# Fitting a minibinder to the loops of a peroxiredoxin

This site posed a mixed chemical problem: exposed leucines had to be covered right beside arginines and backbone groups that need polar partners. The target was a thioredoxin-dependent peroxiredoxin from Myxococcota, and the binder was a 63-residue minibinder. All structures and outcomes here were computed, with no experimental confirmation.

Target sequence: MPHPEIGEKAPSFALPGHDGKTHTLEELLDGTRALVIFFYPKDETPGCTAEACSFRDIHAELAAAGARVVGVSSDPPDAHAAFREHHDLHYLLLSDEDGAVRRAYGVRPTLGLLPGRETFVIDADGVVRARFRSQLRTRAHAREAMSTVRMLVGEDGN

Starting binder: SGNKLIVKLPNGKIEVELEVDDEEEKKRLKKLIKKELEENDGDKLKSKEEVREFIKEFLEKIV

Initially, binder Leu5, Leu18, Val20, Leu29, Ile55 and Leu59 gathered around the target loop carrying Leu111, Leu113 and Leu114. The binder's first helix covered target Leu136, while the backbone of its last residue, Val63, hydrogen-bonded to target Thr45, Gly47, Cys48 and Arg117.

## Trial 1: E19Y

Computationally, the binder carrying E19Y bound comparably to the starting design, which was kept. On the binder's second strand, tyrosine replaced a salt bridge to target Arg108 with a hydrogen bond and packing, apparently a fair exchange. The backbone hydrogen bond to target Leu111 survived.

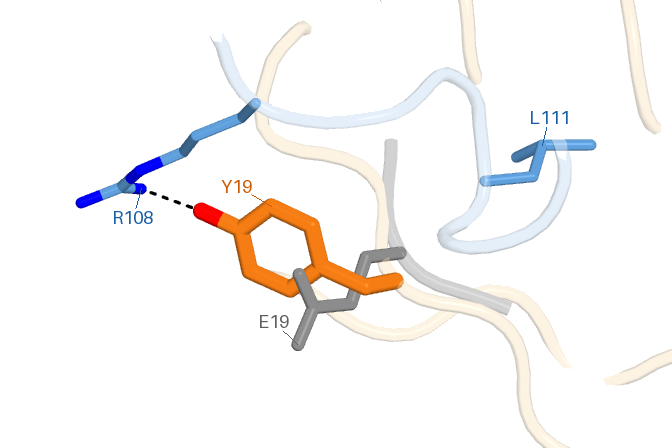
E19Y beside target Arg108 and Leu111, with the old side chain gray, the new one orange and target residues blue. Throughout, dashed lines are the polar contacts of just the one model drawn; the discussion ignores those that don't recur across predictions.

## Trial 2: L29Y and V63F

Carrying L29Y and V63F, the binder was predicted to attach about as firmly as before, and neither edit was retained. Tyr29, in its first helix, added contact with target Gln135. Binder Phe63 kept its backbone hydrogen bonds but moved its side chain from target Pro41 and Thr45 to Gln135 and Leu136.

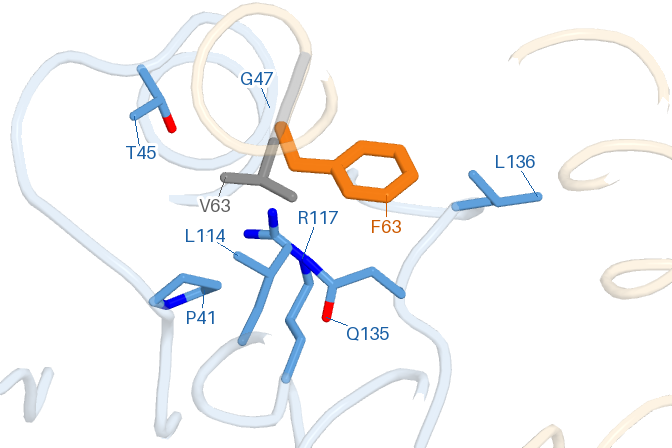
V63F with target residues including Pro41, Thr45, Gln135 and Leu136.

## Trial 3: I55M and E60T

Following I55M and E60T, the modelled complex was less stable than the starting one. Both edits loosened the binder's second helix from the target, position 55 from Leu113 and position 60 from Leu114. Poorer coverage of those leucines probably explained the loss, though either edit could have caused it.

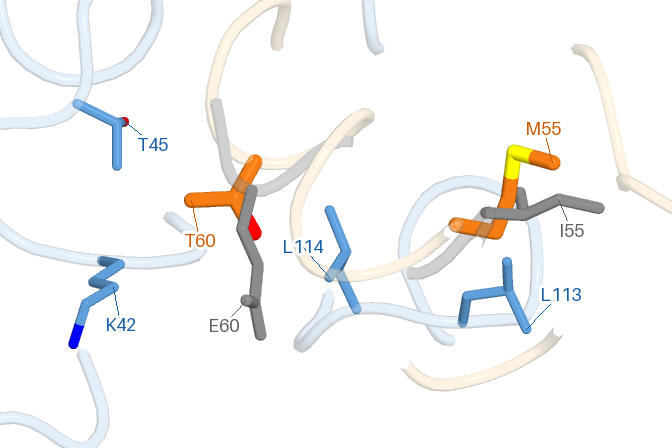
I55M and E60T near target Lys42, Thr45, Leu113 and Leu114.

## Trial 4: L18S

Swapping in L18S left a far weaker predicted binder, with no reliable placement on the target. Binder Leu18, on the second strand, had rested against target Leu111. Small, polar serine presumably could not replace that hydrophobic surface.

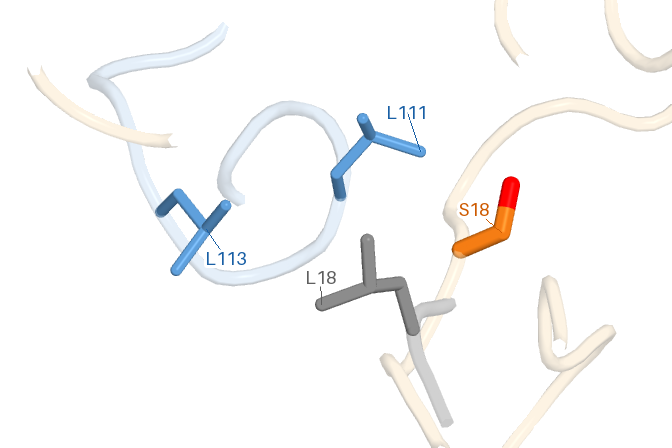
L18S laid onto the earlier design's pose, beside target Leu111 and Leu113.

## Trial 5: E25F and L59I

Computationally, the binder carrying E25F and L59I bound far less well than the starting design, and its position became uncertain. Binder Glu25 had hydrogen-bonded to target Ser134 and the backbone of Gln135 and Leu136, which a phenylalanine side chain cannot do. Binder Leu59 had spanned target Leu111, Leu113 and Leu114, where isoleucine might fit differently. The effects could not be separated.

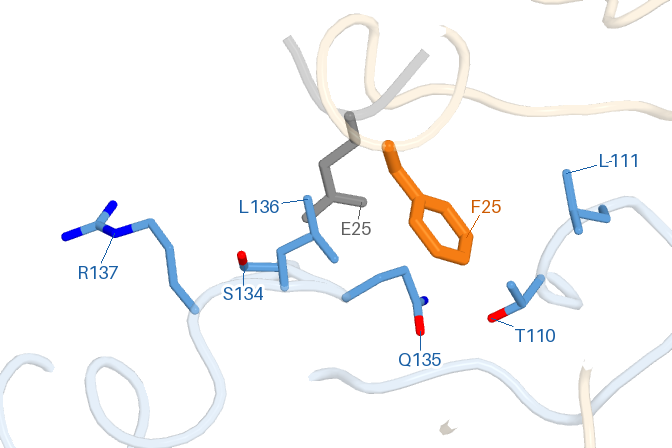
E25F with target residues including Ser134, Gln135 and Leu136.

## Trial 6: L29F

Carrying L29F, the binder was predicted to attach more firmly, and it became the best design so far. The ring kept leucine's contacts with target Leu111 and Leu136 and also reached Thr110 and Gln135, suggesting that it filled the space between these loops better. Binder Asp21 gained a salt bridge to target Arg108, while binder Glu25 lost its hold on target Ser134 and Leu136.

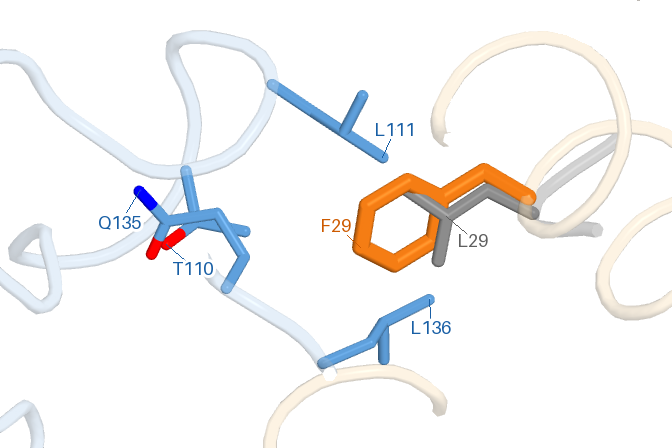
L29F among target Thr110, Leu111, Gln135 and Leu136.

## Trial 7: R28E

Following R28E, the modelled complex was about as stable as with L29F alone, so the edit was dropped. This first-helix position lost most of its contact with target Leu136 and reversed its charge, apparently at little cost.

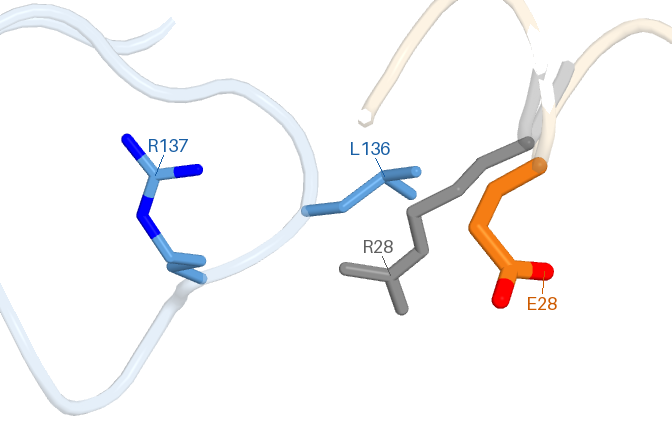
R28E beside target Leu136 and Arg137.

## Trial 8: L18R and E19Q

Swapping in L18R and E19Q left a far weaker predicted binder whose contacts could not be trusted. In the best design so far, binder Leu18 touched target Leu111 and Leu113, whereas binder Glu19 only grazed that loop. Placing a charge among leucines was the likelier problem, although this trial did not isolate it.

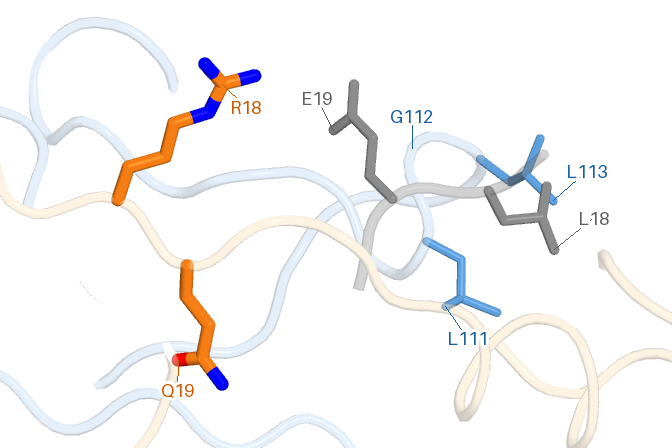
L18R and E19Q laid onto the earlier design's pose, near target Leu111, Gly112 and Leu113.

## Trial 9: R28K

Computationally, the binder carrying R28K bound comparably to the best design so far, which stayed unchanged. Lysine lay against target Leu136 as arginine had, consistent with both offering a long aliphatic stem.

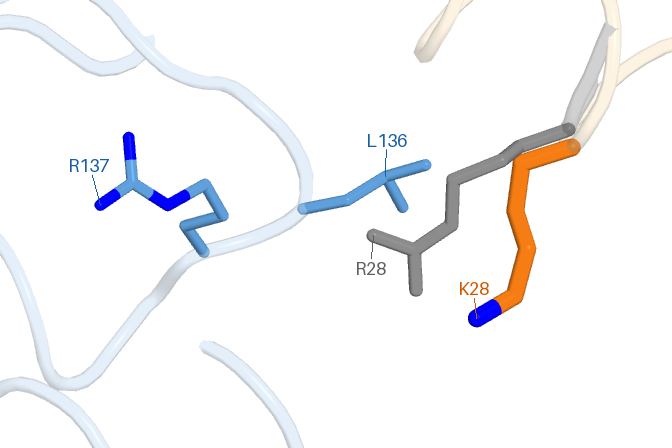
R28K beside target Leu136 and Arg137.

## Trial 10: R28K and F29A

Carrying R28K and F29A, the binder was expected to attach less firmly. Alanine still touched target Leu111 but no longer reached Thr110, Gln135 or Leu136. Since R28K alone had been neutral, the missing ring was the probable cause.

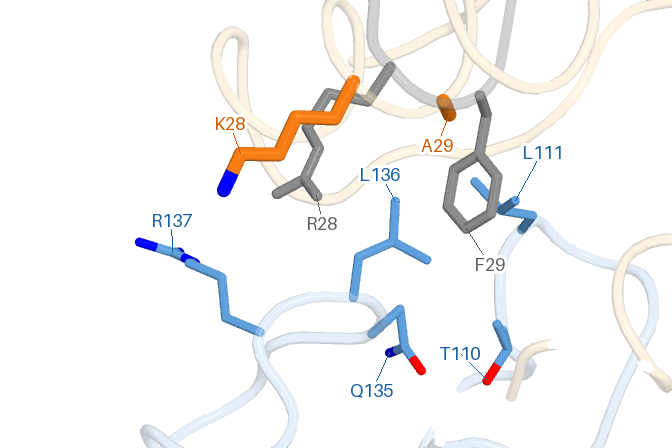
R28K and F29A with target residues including Thr110, Leu111, Gln135 and Leu136.

## Trial 11: L18I

Following L18I, the modelled complex was far less stable. Isoleucine kept contact with target Leu111 but lost Leu113, while binder Glu25 regained its earlier hydrogen bonds. These changes hardly explained so large a drop, but side-chain shape seemed to matter beyond hydrophobicity.

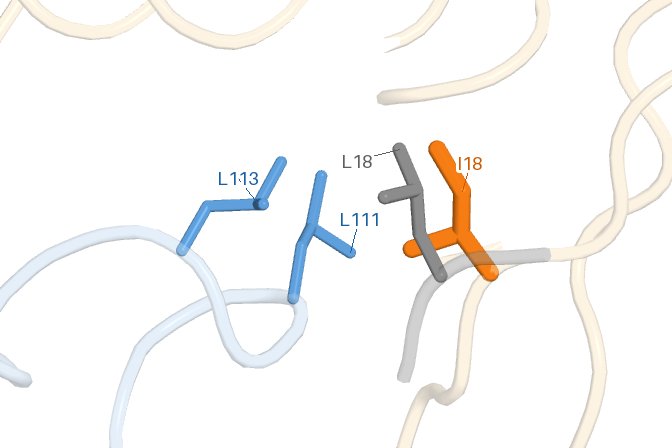
L18I beside target Leu111 and Leu113.

## Trial 12: L18K

Swapping in L18K left a far weaker predicted binder with no dependable binding geometry. Lysine lacks leucine's branched tip and carries a charge, probably a poor match for target Leu111 and Leu113.

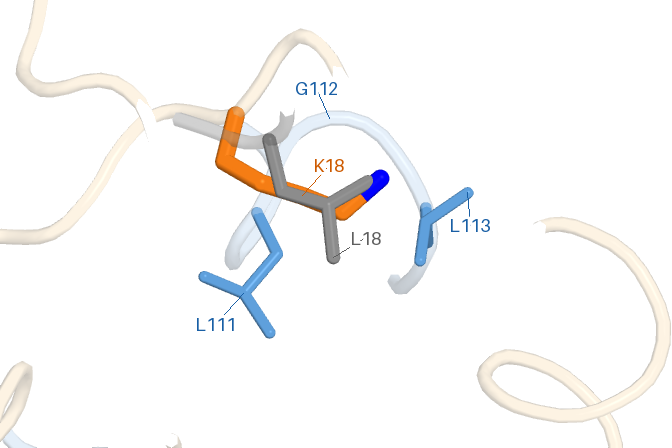
L18K laid onto the earlier design's pose, near target Leu111, Gly112 and Leu113.

## Trial 13: R28M and V63S

Computationally, the binder carrying R28M and V63S bound more favorably than the L29F design, and both edits joined the best design so far. Binder Met28 maintained contact with target Leu136. Binder Ser63 preserved the terminal backbone hydrogen bonds and added a side-chain bond to target Thr45, while giving up contact with Leu114. A small hydroxyl plausibly suited this polar spot, but neither edit was tested alone.

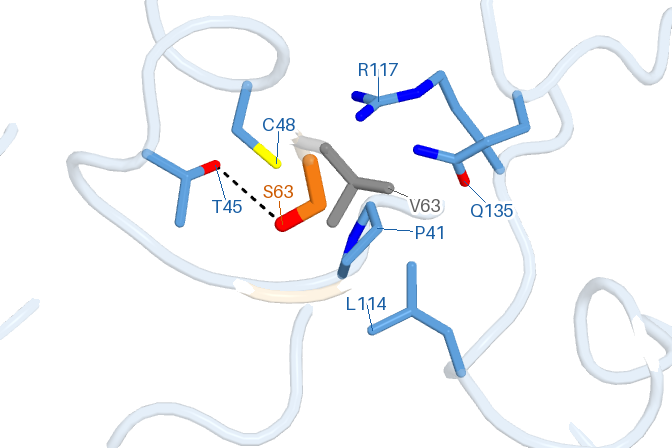
V63S with target residues including Pro41, Thr45, Cys48 and Arg117.

## Trial 14: E19Y and F29H

Carrying E19Y and F29H, the binder was predicted to attach about as firmly as the new best design, and the pair was set aside. Binder Tyr19 hydrogen-bonded to target Arg108, and binder His29 still touched target Leu111, Gln135 and Leu136, though not Thr110. Either the smaller ring sufficed or new polar contacts compensated, including a salt bridge from binder Glu24 to target Arg137.

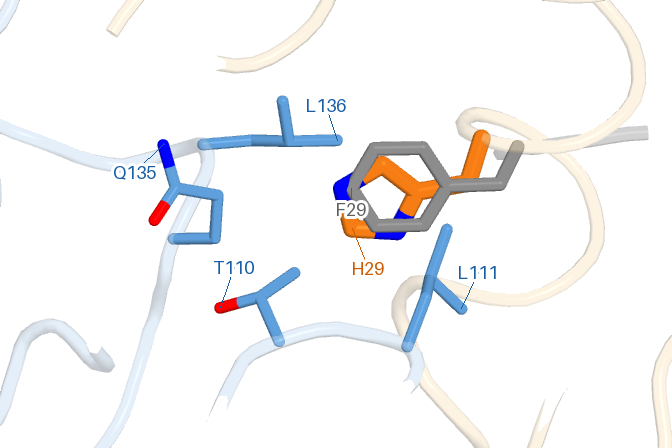
F29H among target Thr110, Leu111, Gln135 and Leu136.

## Trial 15: E25D and I55H

Following E25D and I55H, the modelled complex was far less stable and its arrangement uncertain. Binder Glu25 had by then only brushed target Thr110, while binder Ile55 lay against target Leu113. A polar histidine may have spoiled that packing, but aspartate could also have weakened the first helix.

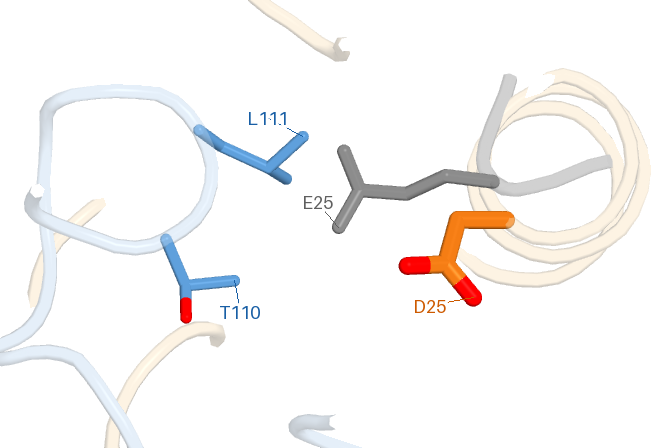
E25D laid onto the earlier design's pose, near target Thr110 and Leu111.

## Trial 16: E49K

Swapping in E49K left a roughly equally good predicted binder, and the edit was not kept. Neither side chain at this second-helix position made lasting contact with the target, which probably explained the tolerance.

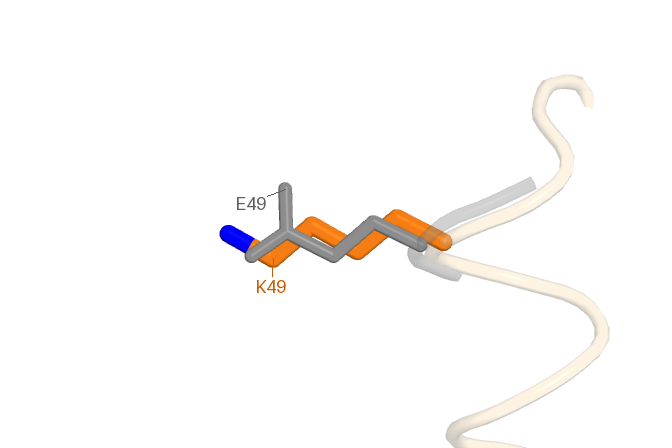
E49K, with no target residue close enough to be drawn.

## Trial 17: L59Q and S63D

Computationally, the binder carrying L59Q and S63D bound far less well than the best design so far. Binder Asp63 formed a salt bridge with target Arg117, but binder Gln59 lost target Leu111 and Leu113. Lost hydrophobic coverage, the cost of burying a charge, or both may have outweighed the new pairing.

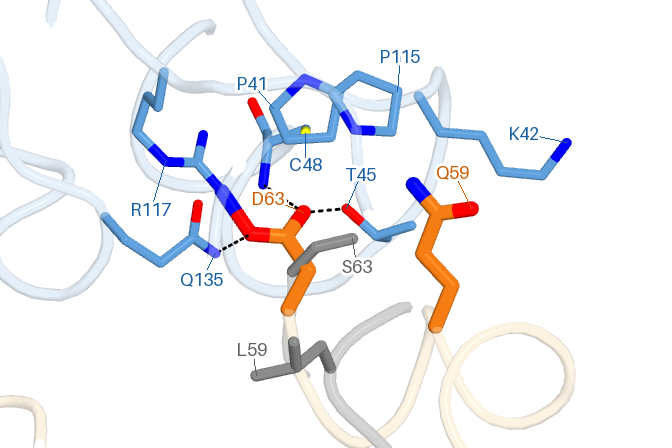
L59Q and S63D with target residues including Lys42, Thr45, Arg117 and Gln135.

## Trial 18: S63Y

Carrying S63Y, the binder was predicted to attach far less firmly. Tyrosine lay against target Gln135 and Leu136, and the position lost its side-chain bond to target Thr45 and its backbone bonds to Gly47 and Cys48. Phenylalanine had kept those backbone bonds in trial 2, so the disrupted network seemed a better explanation than bulk alone.

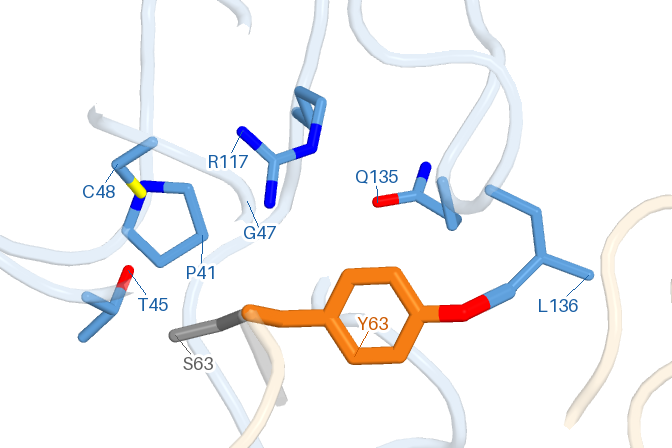
S63Y with target residues including Thr45, Gly47, Cys48, Gln135 and Leu136.

## Trial 19: K44H

Following K44H, the modelled complex was about equally stable, and the edit was left out. This binder loop position had no persistent target contact before or after.

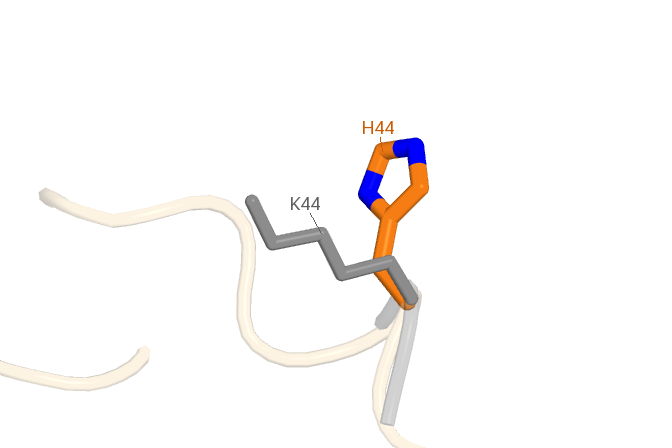
K44H, with no target residue near enough to be drawn.

## The final design: R28M, L29F and V63S

The best design overall came from trial 13. It had a confidently modelled interface and was predicted to bind far better than the starting design.

Final binder: SGNKLIVKLPNGKIEVELEVDDEEEKKMFKKLIKKELEENDGDKLKSKEEVREFIKEFLEKIS

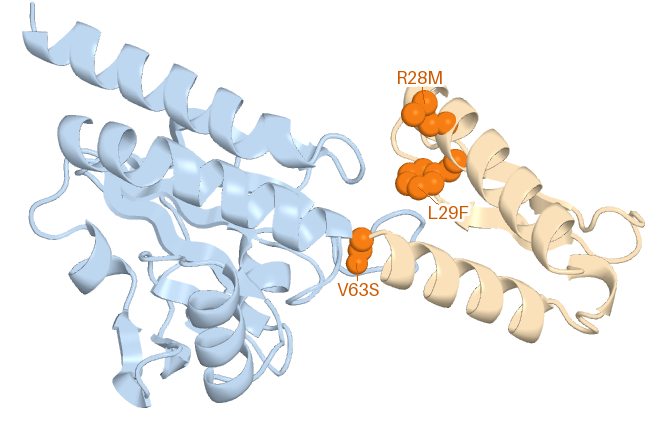
The whole final complex, with the target pale blue, the binder pale orange and the side chains changed by R28M, L29F and V63S as orange spheres.

## What this target wants from a binder

The predictions favored close hydrophobic coverage of target Leu111, Leu113 and Leu114 by binder Leu18, Ile55 and Leu59. The case for Leu18 was clearest, since even isoleucine did far worse, whereas positions 55 and 59 were changed only in paired edits. They also favored a ring at binder position 29, with phenylalanine bridging target Leu111 and Leu136.

Among the polar contacts, the favored design paired binder Asp21 with target Arg108 and Arg133. It ended in a small serine whose backbone engaged target Thr45, Gly47, Cys48 and Arg117. Binder position 28 accepted several long side chains, and positions 44 and 49 tolerated the changes tried. The predictions argued against polar or charged residues facing the target's Leu111 and Leu113 from positions 18, 55 and 59, against shrinking position 29 to alanine, and against terminal side chains that disturb the backbone hydrogen bonds.